# Changing a nanobody against a DUF4314 domain-containing protein

The target was a DUF4314 domain-containing protein from Oscillospiraceae.

Target sequence: MNRMPSKEQVEYIRERYPAGTRVILHAMGDPQAPPPGTGGTVVYVDDAGQIGVRWDSGSSLALIPGVDSFSRESAQEKNKLRRPQGAER

Starting nanobody, numbered sequentially rather than by an antibody scheme: QVQLVESGGGMVQPGGSLRLSCAASGFTFDEFGMSWVRRAPGKGPEWVSTIDSIFNSTSYADSVKGRFTISRDNAKNTLYLQMNSLKPEDTALYYCARSLLPKGLEGLDHWGQGTQVTVSS

Backbone model:
């Protein structure tokens, strides 16, 4: 993956990850990366297509699409955080 | 619970073609990269191909480049492997796996049961 994505690819990233989007980190090669499983909130996408994130851990390391491993928080993941009392699944 | 179910395996002659499918459930499919891995008789696993979740960028092991094509249909939660110009060396149990990395075996956190591909005359 080219680290300088095209203008069209950057716009696609901005559409997919608007500010306020919740993400979950799975893997990042940076030794200062938050632990796998850490959540964060997208703050911006820069002109190079990197995603600025405010991690719940306090880190602000950016995500590089196609290089770092992460996912958007889904409705299924939100339901996990809202654990129903007494429900079995 | 992550579930990956492969299908489409079978017996084919050298030079033939086969298309594998992998039905995914229990996770948000379009958020994760996906890989194919194979295990030939008596051998350890060999990474075959990976497709990412953001740009659908693909990577392939040298042994399959130009012959195999990985693709995905996010609306159907399905991963595919189109295998052309098949050789006896391609005989293996083929696994679908969810990928946390852009290639290789290290980032594979969930595996299917595999579908057998046999290439023989």
């Amino acid at each position: 993956m080219n680290r300088m994505p095209s203008k069209e690819q950057v716009e696609y990233i901005r559409e997919r990850y608007p500010a306020g989007t919740r993400v979950i980190l799975h893997a990042m090669g940076d030794p200062q990366a938050p632990p796998p499983g850490t959540g964060g909130t997208v703050v911006y996408v820069d002109d190079a297509g990197q995603i600025g994130v405010r991690w719940d851990s306090g880190s602000s390391l950016a995500l590089i699409p196609g290089v770092d491993s992460f996912s958007r928080e889904s409705a299924q993941e939100k339901n996990k955080l809202r654990r129903p009392q007494g429900a079995e699944r | 619970q992550v579930q990956l179910v492969e299908s489409g395996g079978g017996m084919v002659q050298p030079g033939g073609s086969l298309r594998l499918s992998c039905a995914a459930s229990g996770f948000t499919f379009d958020e994760f990269g996906m890989s194919w891995v194979r295990r030939a008789p008596g051998k350890g696993p060999e990474w075959v191909s990976t497709i990412d979740s953001i740009f659908n960028s693909t990577s392939y092991a040298d042994s399959v480049k130009g012959r195999f094509t990985i693709s995905r249909d996010n609306a159907k939660n399905t991963l595919y492997l189109q295998m052309n110009s098949l050789k006896p060396e391609d005989t293996a149990l083929y696994y679908c796996a969810r990928s946390l990395l852009p290639k290789g075996l290290e980032g594979l956190d969930h595996w299917g049961q595999g579908t057998q591909v046999t290439v023989s005359s």

All structures and binding effects described here were predicted by computation, and none was measured in a laboratory.

## F32V

The binder's Phe32, in CDR1, rested against the target's His26 and Ser71 before this change to valine. The predicted verdict was a greatly impaired binder, so the starting design remained the incumbent, the best design so far. The mutant could not be placed reliably on the target. Valine's short, branched side chain probably left too much of that surface uncovered.

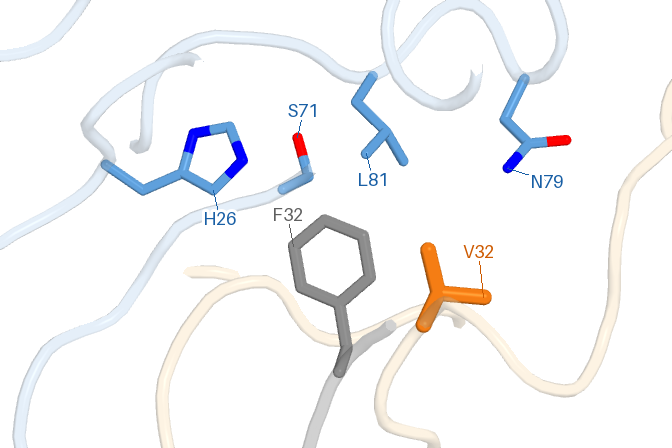
F32V near target His26 and Ser71, with the old side chain gray, the new one orange and target residues blue. These views use one predicted model apiece and draw its polar contacts as dashes; the text goes by what most predictions agree on, which may be fewer bonds.

## F27T

Threonine replaced the binder's Phe27, a CDR1 residue that only grazed target Gln76. Predicted binding was on par with that of the incumbent, which was retained. Thr27 made no lasting contact with the target. Since a whole aromatic ring could be removed with little effect, it probably contributed little to the interface.

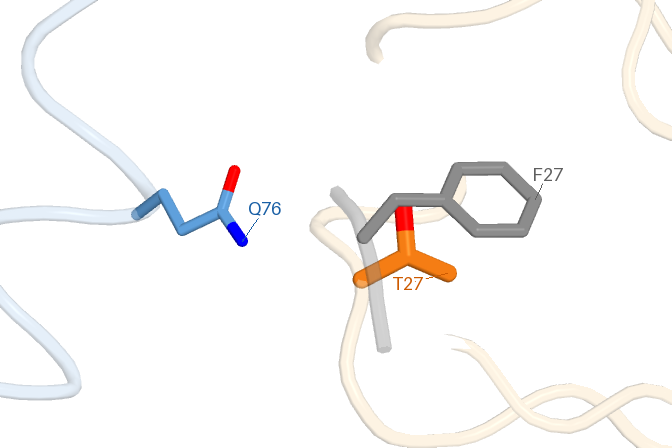
F27T beside target Gln76.

## T28N, I54L and F55I

The binder's Thr28 hydrogen-bonded to target Ser74. In CDR2, its Ile54 touched target Pro65 and Phe70 and made a backbone hydrogen bond to Tyr12, while its Phe55 lay against target Gln9, Tyr12, Ile13 and Pro65. Changing all three weakened predicted affinity, and the mutant, whose placement was uncertain, was dropped. Both CDR2 positions stayed hydrophobic, so shape may have mattered, but the change at position 28 could also have been responsible.

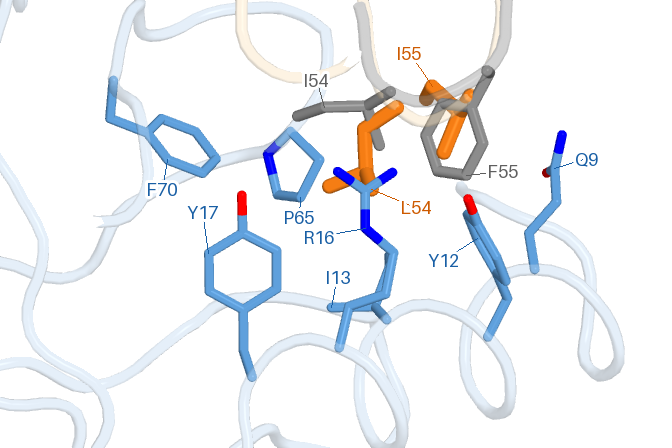
I54L and F55I among target Gln9, Tyr12, Ile13, Pro65 and Phe70.

## T28G, E31K and S57Q

The binder's Glu31 touched target Ser71 and Arg72, holding the latter through a salt bridge and a hydrogen bond to its backbone. It was changed along with Thr28, the partner of target Ser74, and binder Ser57, which had no stable contact. The computed verdict was a severely impaired binder with no dependable binding geometry. Lysine beside an arginine would plausibly be repelled, although that change was not tested alone.

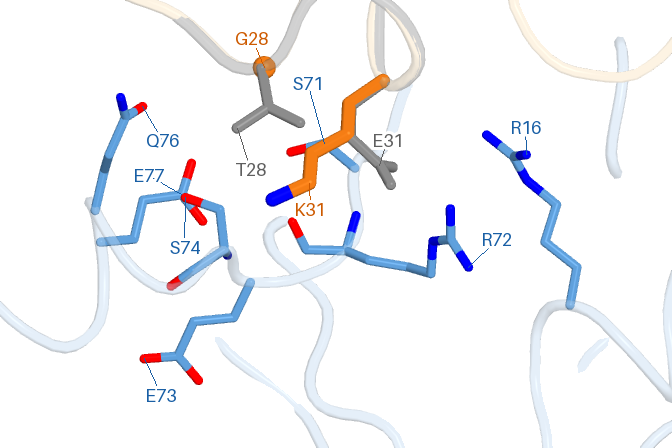
E31K and T28G near target Arg16, Ser71, Arg72 and Ser74.

## I54N, F55S and S57I

This mutant put polar residues at binder Ile54 and Phe55, which covered the target around Ile13, Pro65 and Phe70, and isoleucine at the unengaged binder Ser57. Binding was predicted to be far worse than the incumbent's. No convincing complex emerged, perhaps because asparagine and serine are poor partners for a largely nonpolar patch.

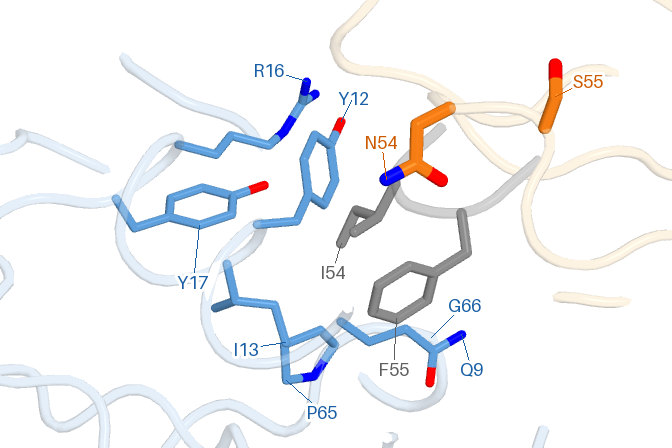
I54N and F55S near target Tyr12, Ile13 and Pro65.

## F55T

Here the binder's Phe55 alone was changed, removing the ring that spanned target Pro65 and the helix carrying Gln9, Tyr12 and Ile13. Threonine sharply weakened predicted affinity, and the incumbent stood. The mutant's contacts could not be assigned, but threonine was probably too small to bridge helix and loop.

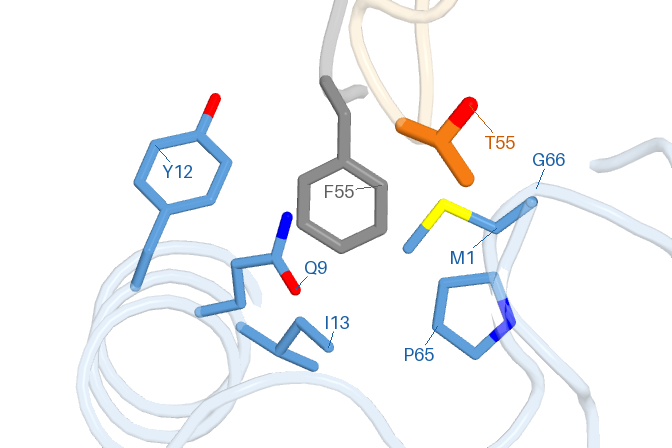
F55T with target Gln9, Tyr12, Ile13 and Pro65.

## F27H, F32K and S53D

The binder's Phe27 and Ser53 only brushed target Gln76 and Arg16, respectively, whereas its Phe32 sat against target His26 and Ser71. Replacing them gave, by prediction, a greatly impaired binder. Its orientation was unresolved, so there was no evidence of a salt bridge from the new Asp53 to target Arg16. Burying a charge at position 32 was one possible cost among the three changes.

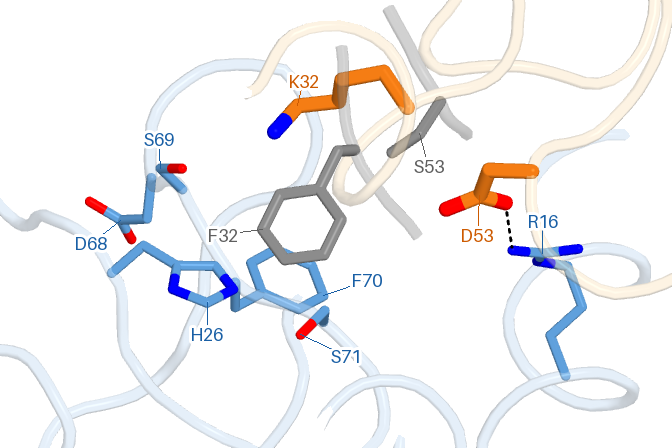
F32K and S53D near target Arg16, His26 and Ser71.

## F27V, T28L and F32L

Three binder CDR1 residues became aliphatic: Phe27, which skimmed target Gln76; Thr28, which hydrogen-bonded to target Ser74; and Phe32, which met target His26 and Ser71. Predicted binding was better than the incumbent's, and all three changes were carried forward.

The binder shifted. Its Leu28 lay against target Ala75 and Gln76, its Leu32 touched target His26, and its Val27 had no persistent partner. Binder Glu31 and Leu100 gained packing against target Ala75 and Ser69, respectively, while target Tyr12 lost its hydrogen bond with binder Ile54 and its contact with binder Phe55. The new packing apparently outweighed the lost hydrogen bonds, though this mutant alone could not apportion the credit.

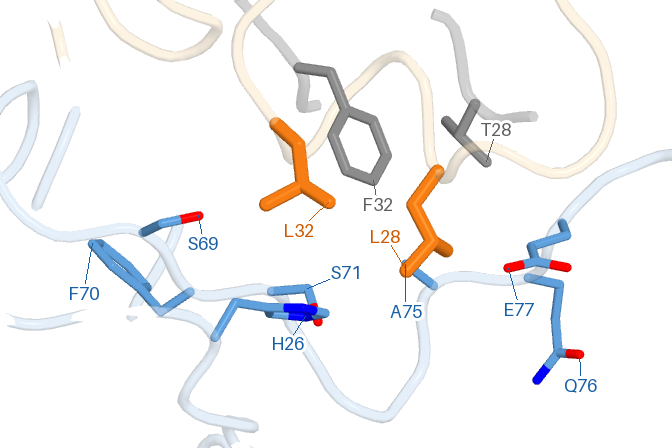
T28L and F32L with target His26, Ser71, Ala75 and Gln76.

## L28T

The new incumbent's Leu28, lying against target Ala75 and Gln76, was returned to threonine. This greatly weakened predicted affinity and left the complex poorly defined. The single reversal showed that leucine mattered in this background, probably through nonpolar contact that the shorter threonine could not supply.

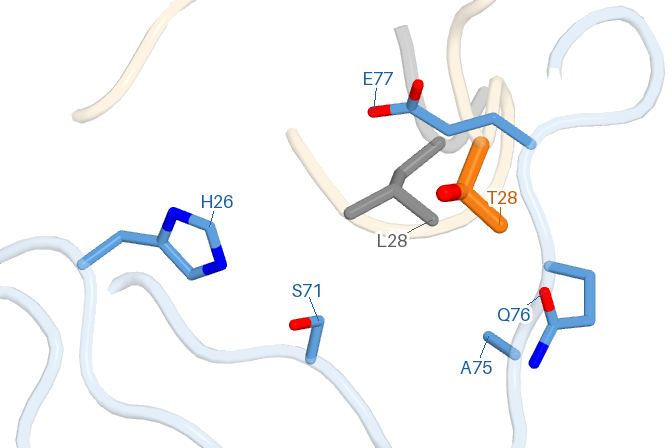
L28T near target Ala75, Gln76 and Glu77.

## L28K

Lysine next replaced binder Leu28 beside target Ala75 and Gln76. The modelled verdict was a badly impaired binder, with no trustworthy placement. Lysine has a long hydrocarbon stem, but its flexibility and charged tip may have made it a poor substitute for leucine's compact, branched end.

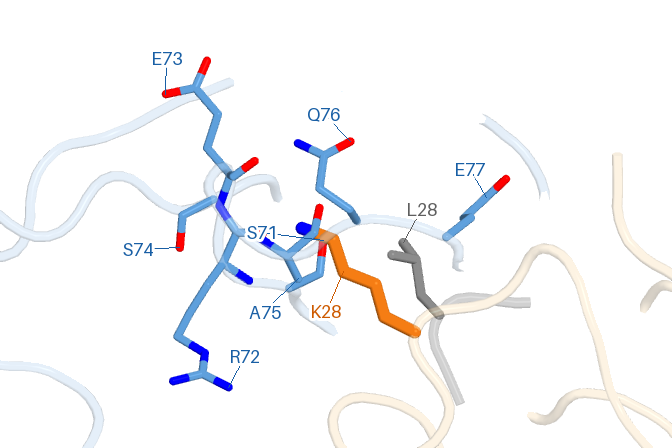
L28K near target Ser74, Ala75, Gln76 and Glu77.

## L28W

The same binder leucine, the partner of target Ala75 and Gln76, was enlarged to tryptophan. Computed binding was far worse than the incumbent's, so Leu28 stayed. The binder moved, its Trp28 found no steady partner, and its Leu100 stopped packing against target Ser69. Hydrophobicity alone seemed insufficient here, as the side chain also had to fit.

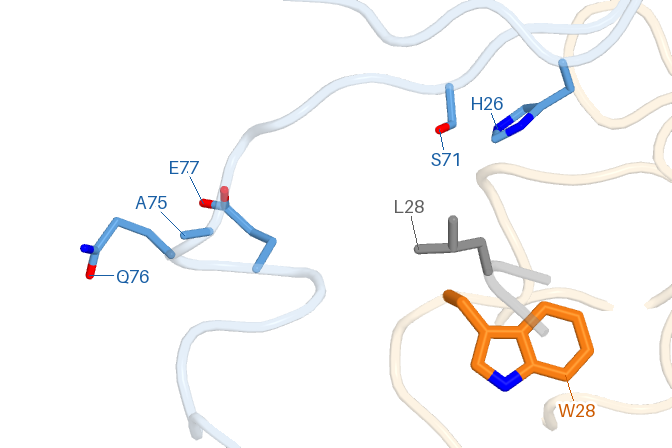
L28W with target His26, Ala75 and Gln76.

## L28T, L32Y and S99A

This mutant changed binder Leu28, which touched target Ala75 and Gln76, binder Leu32, which touched target His26, and CDR3's Ser99, which scarcely reached target Ser69. Together the changes greatly reduced expected affinity, and no reliable arrangement was found. L28T had been damaging alone and might have sufficed, so the effect of S99A remained unknown.

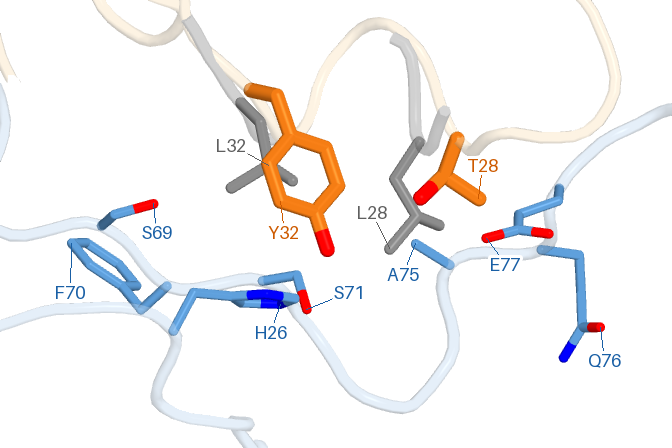
L32Y and L28T near target His26, Ser69, Ala75 and Gln76.

## P102V

The binder's Pro102, in CDR3, lightly touched target Gly66 and Val67 before becoming valine. The predicted verdict was an impaired binder, and proline was kept. Val102 did settle against target Val67, but binder Leu100 lost its packing with target Ser69. Proline restricts the backbone and may have held the loop in a shape that served its neighbor.

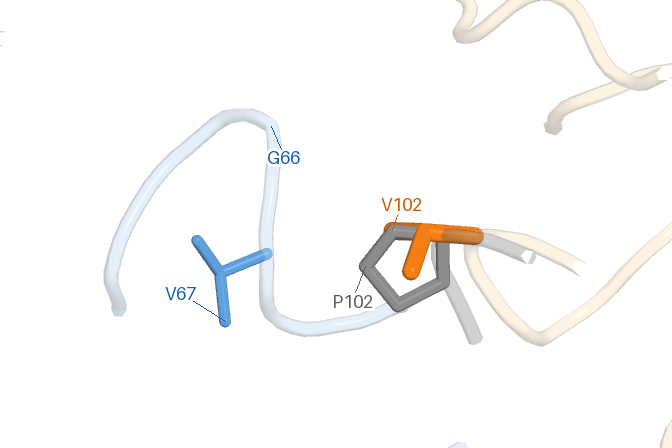
P102V beside target Gly66 and Val67.

## L32N

Asparagine replaced the binder's Leu32, which leaned on target His26. Predicted binding fell far below the incumbent's, and the mutant had no well-defined position on the target. The two residues are similar in size, which suggested that this site needed a nonpolar surface.

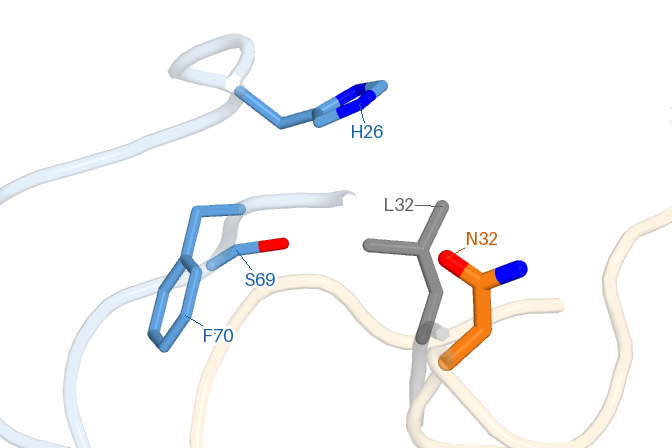
L32N near target His26, Ser69 and Phe70.

## L32Y

Binder Leu32, still against target His26, was then changed to tyrosine. This strongly weakened modelled affinity, leaving no dependable contacts to inspect. Phenylalanine had been accommodated in the starting design, so the trouble may have been the added hydroxyl, or a ring too bulky for the shifted interface.

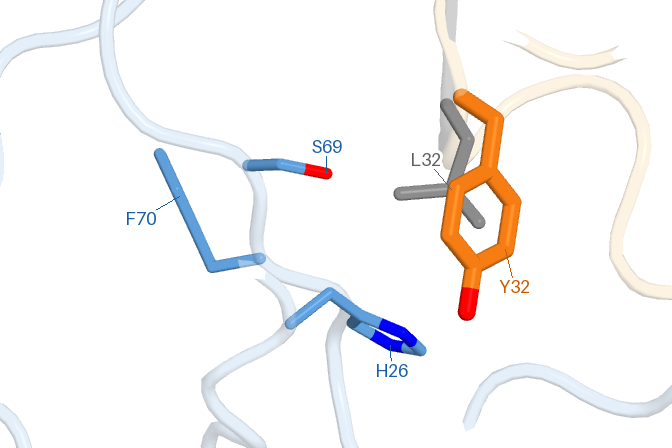
L32Y near target His26, Ser69 and Phe70.

## F55A

In this incumbent, binder Phe55 covered target Gln9, Ile13 and Pro65, and alanine cut it back to a methyl group. The computed verdict was a severely impaired binder that could not be positioned with confidence. As with threonine earlier, losing the broad ring probably left the patch exposed.

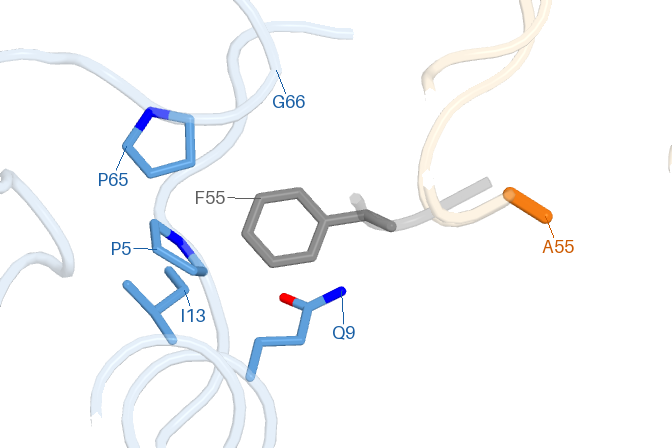
F55A with target Gln9, Ile13 and Pro65.

## S57W

The binder's Ser57, in CDR2, made only glancing contact with target Met1 and was changed to tryptophan. Predicted binding was far better than the incumbent's, and this mutant took its place.

Trp57 lay against target Arg3, Met4, Pro5 and Gly66. As the binder shifted, its Phe55 reached target Pro5, its Thr58 made a backbone hydrogen bond to target Arg3, and its Pro102 settled against target Val67. The large indole ring probably extended the interface by bridging the target's N-terminal segment and the Gly66 loop, a span beyond serine's reach.

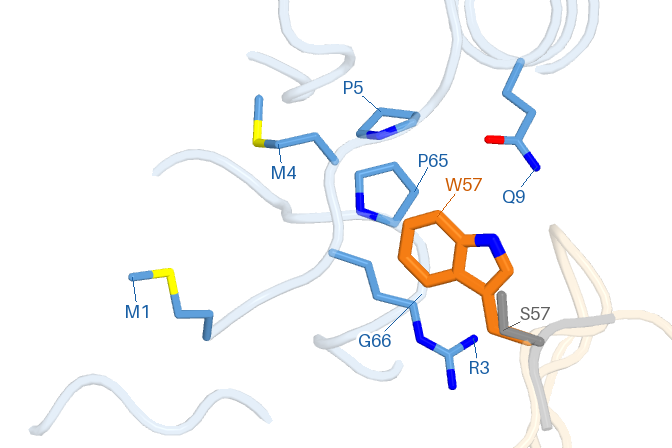
S57W among target Arg3, Met4, Pro5 and Gly66.

## V27F, L28T and L32Y

With Trp57 in place, the binder's unengaged Val27 and its Leu28, now touching target Ala75, reverted to their starting residues. Its Leu32, against target His26 and Ser69, became tyrosine. These changes greatly weakened predicted affinity and were discarded.

In the repositioned binder, Phe27 had no stable contact, Thr28 only grazed target Ser74, and Tyr32 met target His26. Binder Glu31, Asp52 and Leu100 lost packing with target Ala75, Gly66 and Ser69, respectively. Trp57 apparently had not made the CDR1 leucines dispensable.

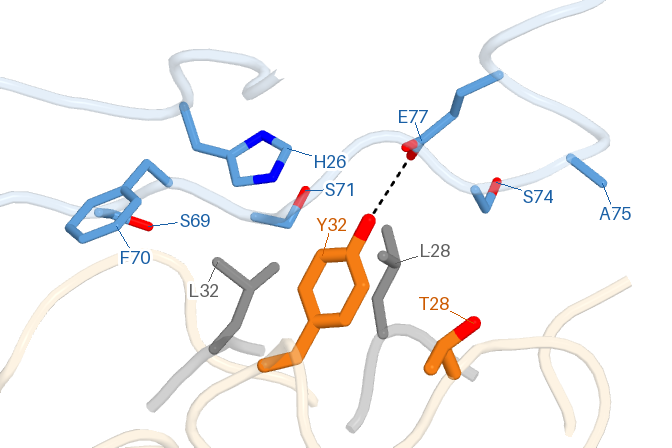
L32Y and L28T with target His26, Ser69, Ser74 and Ala75.

## F55N, S59Y and L101H

Binder Phe55 contacted target Pro5, Gln9, Ile13 and Pro65, whereas binder Ser59 had no regular partner and binder Leu101 just brushed target Ser69. The predicted verdict on changing all three was a greatly impaired binder of uncertain orientation. Earlier single changes made the loss of Phe55 the likeliest cause, without clearing the other two.

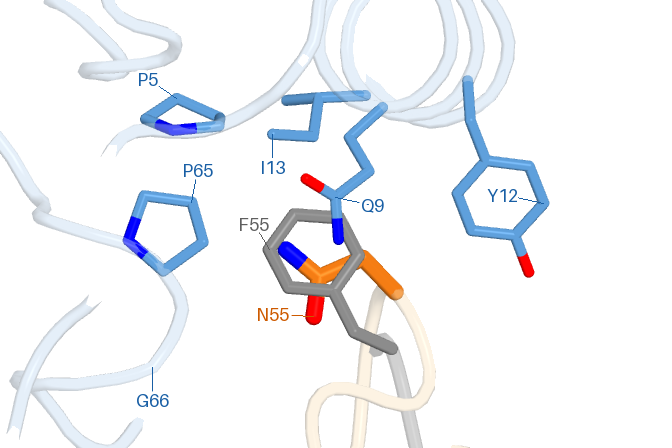
F55N near target Pro5, Gln9, Ile13 and Pro65.

## The resulting design

The best design carried F27V, T28L, F32L and S57W. It was predicted to bind far better than the starting nanobody, through a confidently modelled interface.

Final sequence: QVQLVESGGGMVQPGGSLRLSCAASGVLFDELGMSWVRRAPGKGPEWVSTIDSIFNWTSYADSVKGRFTISRDNAKNTLYLQMNSLKPEDTALYYCARSLLPKGLEGLDHWGQGTQVTVSS

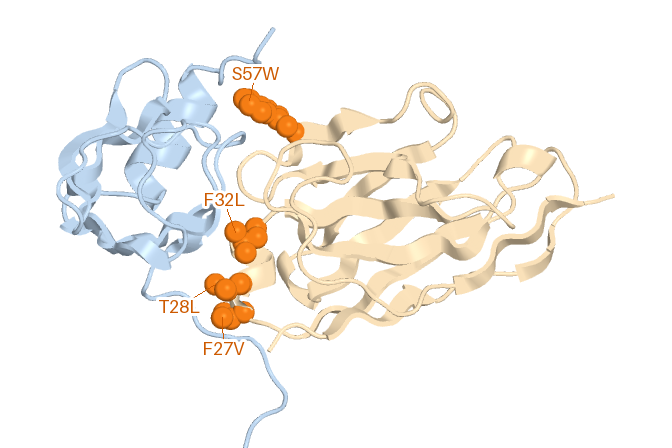
The whole final complex, with the target pale blue, the binder pale orange and side chains that differ from the start as orange spheres.

## What this target wants from a binder

The predictions favored two large aromatic residues in the binder's CDR2: Trp57 against target Arg3, Met4, Pro5 and Gly66, and Phe55 against target Pro5, Gln9, Ile13 and Pro65. In CDR1 they favored medium-sized aliphatic side chains, with Leu28 on target Ala75 and Leu32 on target His26 and Ser69. Binder position 27 appeared to matter little.

Several retained residues also carried the modelled interface, though none was changed alone. The binder's acidic Glu31 formed salt bridges with target Arg16 and Arg72, its nonpolar Ile54 met target Tyr12, Pro65 and Phe70, and its Leu100 met target Ala27 and Ser69. Backbone hydrogen bonds joined binder Asp30, Thr58 and Leu100 to target Arg16, Arg3 and Ser69, respectively.

The predictions argued against small or polar residues at binder position 55, threonine, lysine or tryptophan at 28, valine, asparagine or tyrosine at 32, and valine in place of Pro102. Reversing the charge at 31 also looked risky, though it was tried only in combination. Overall, they favored nonpolar side chains matched in size and shape to each site.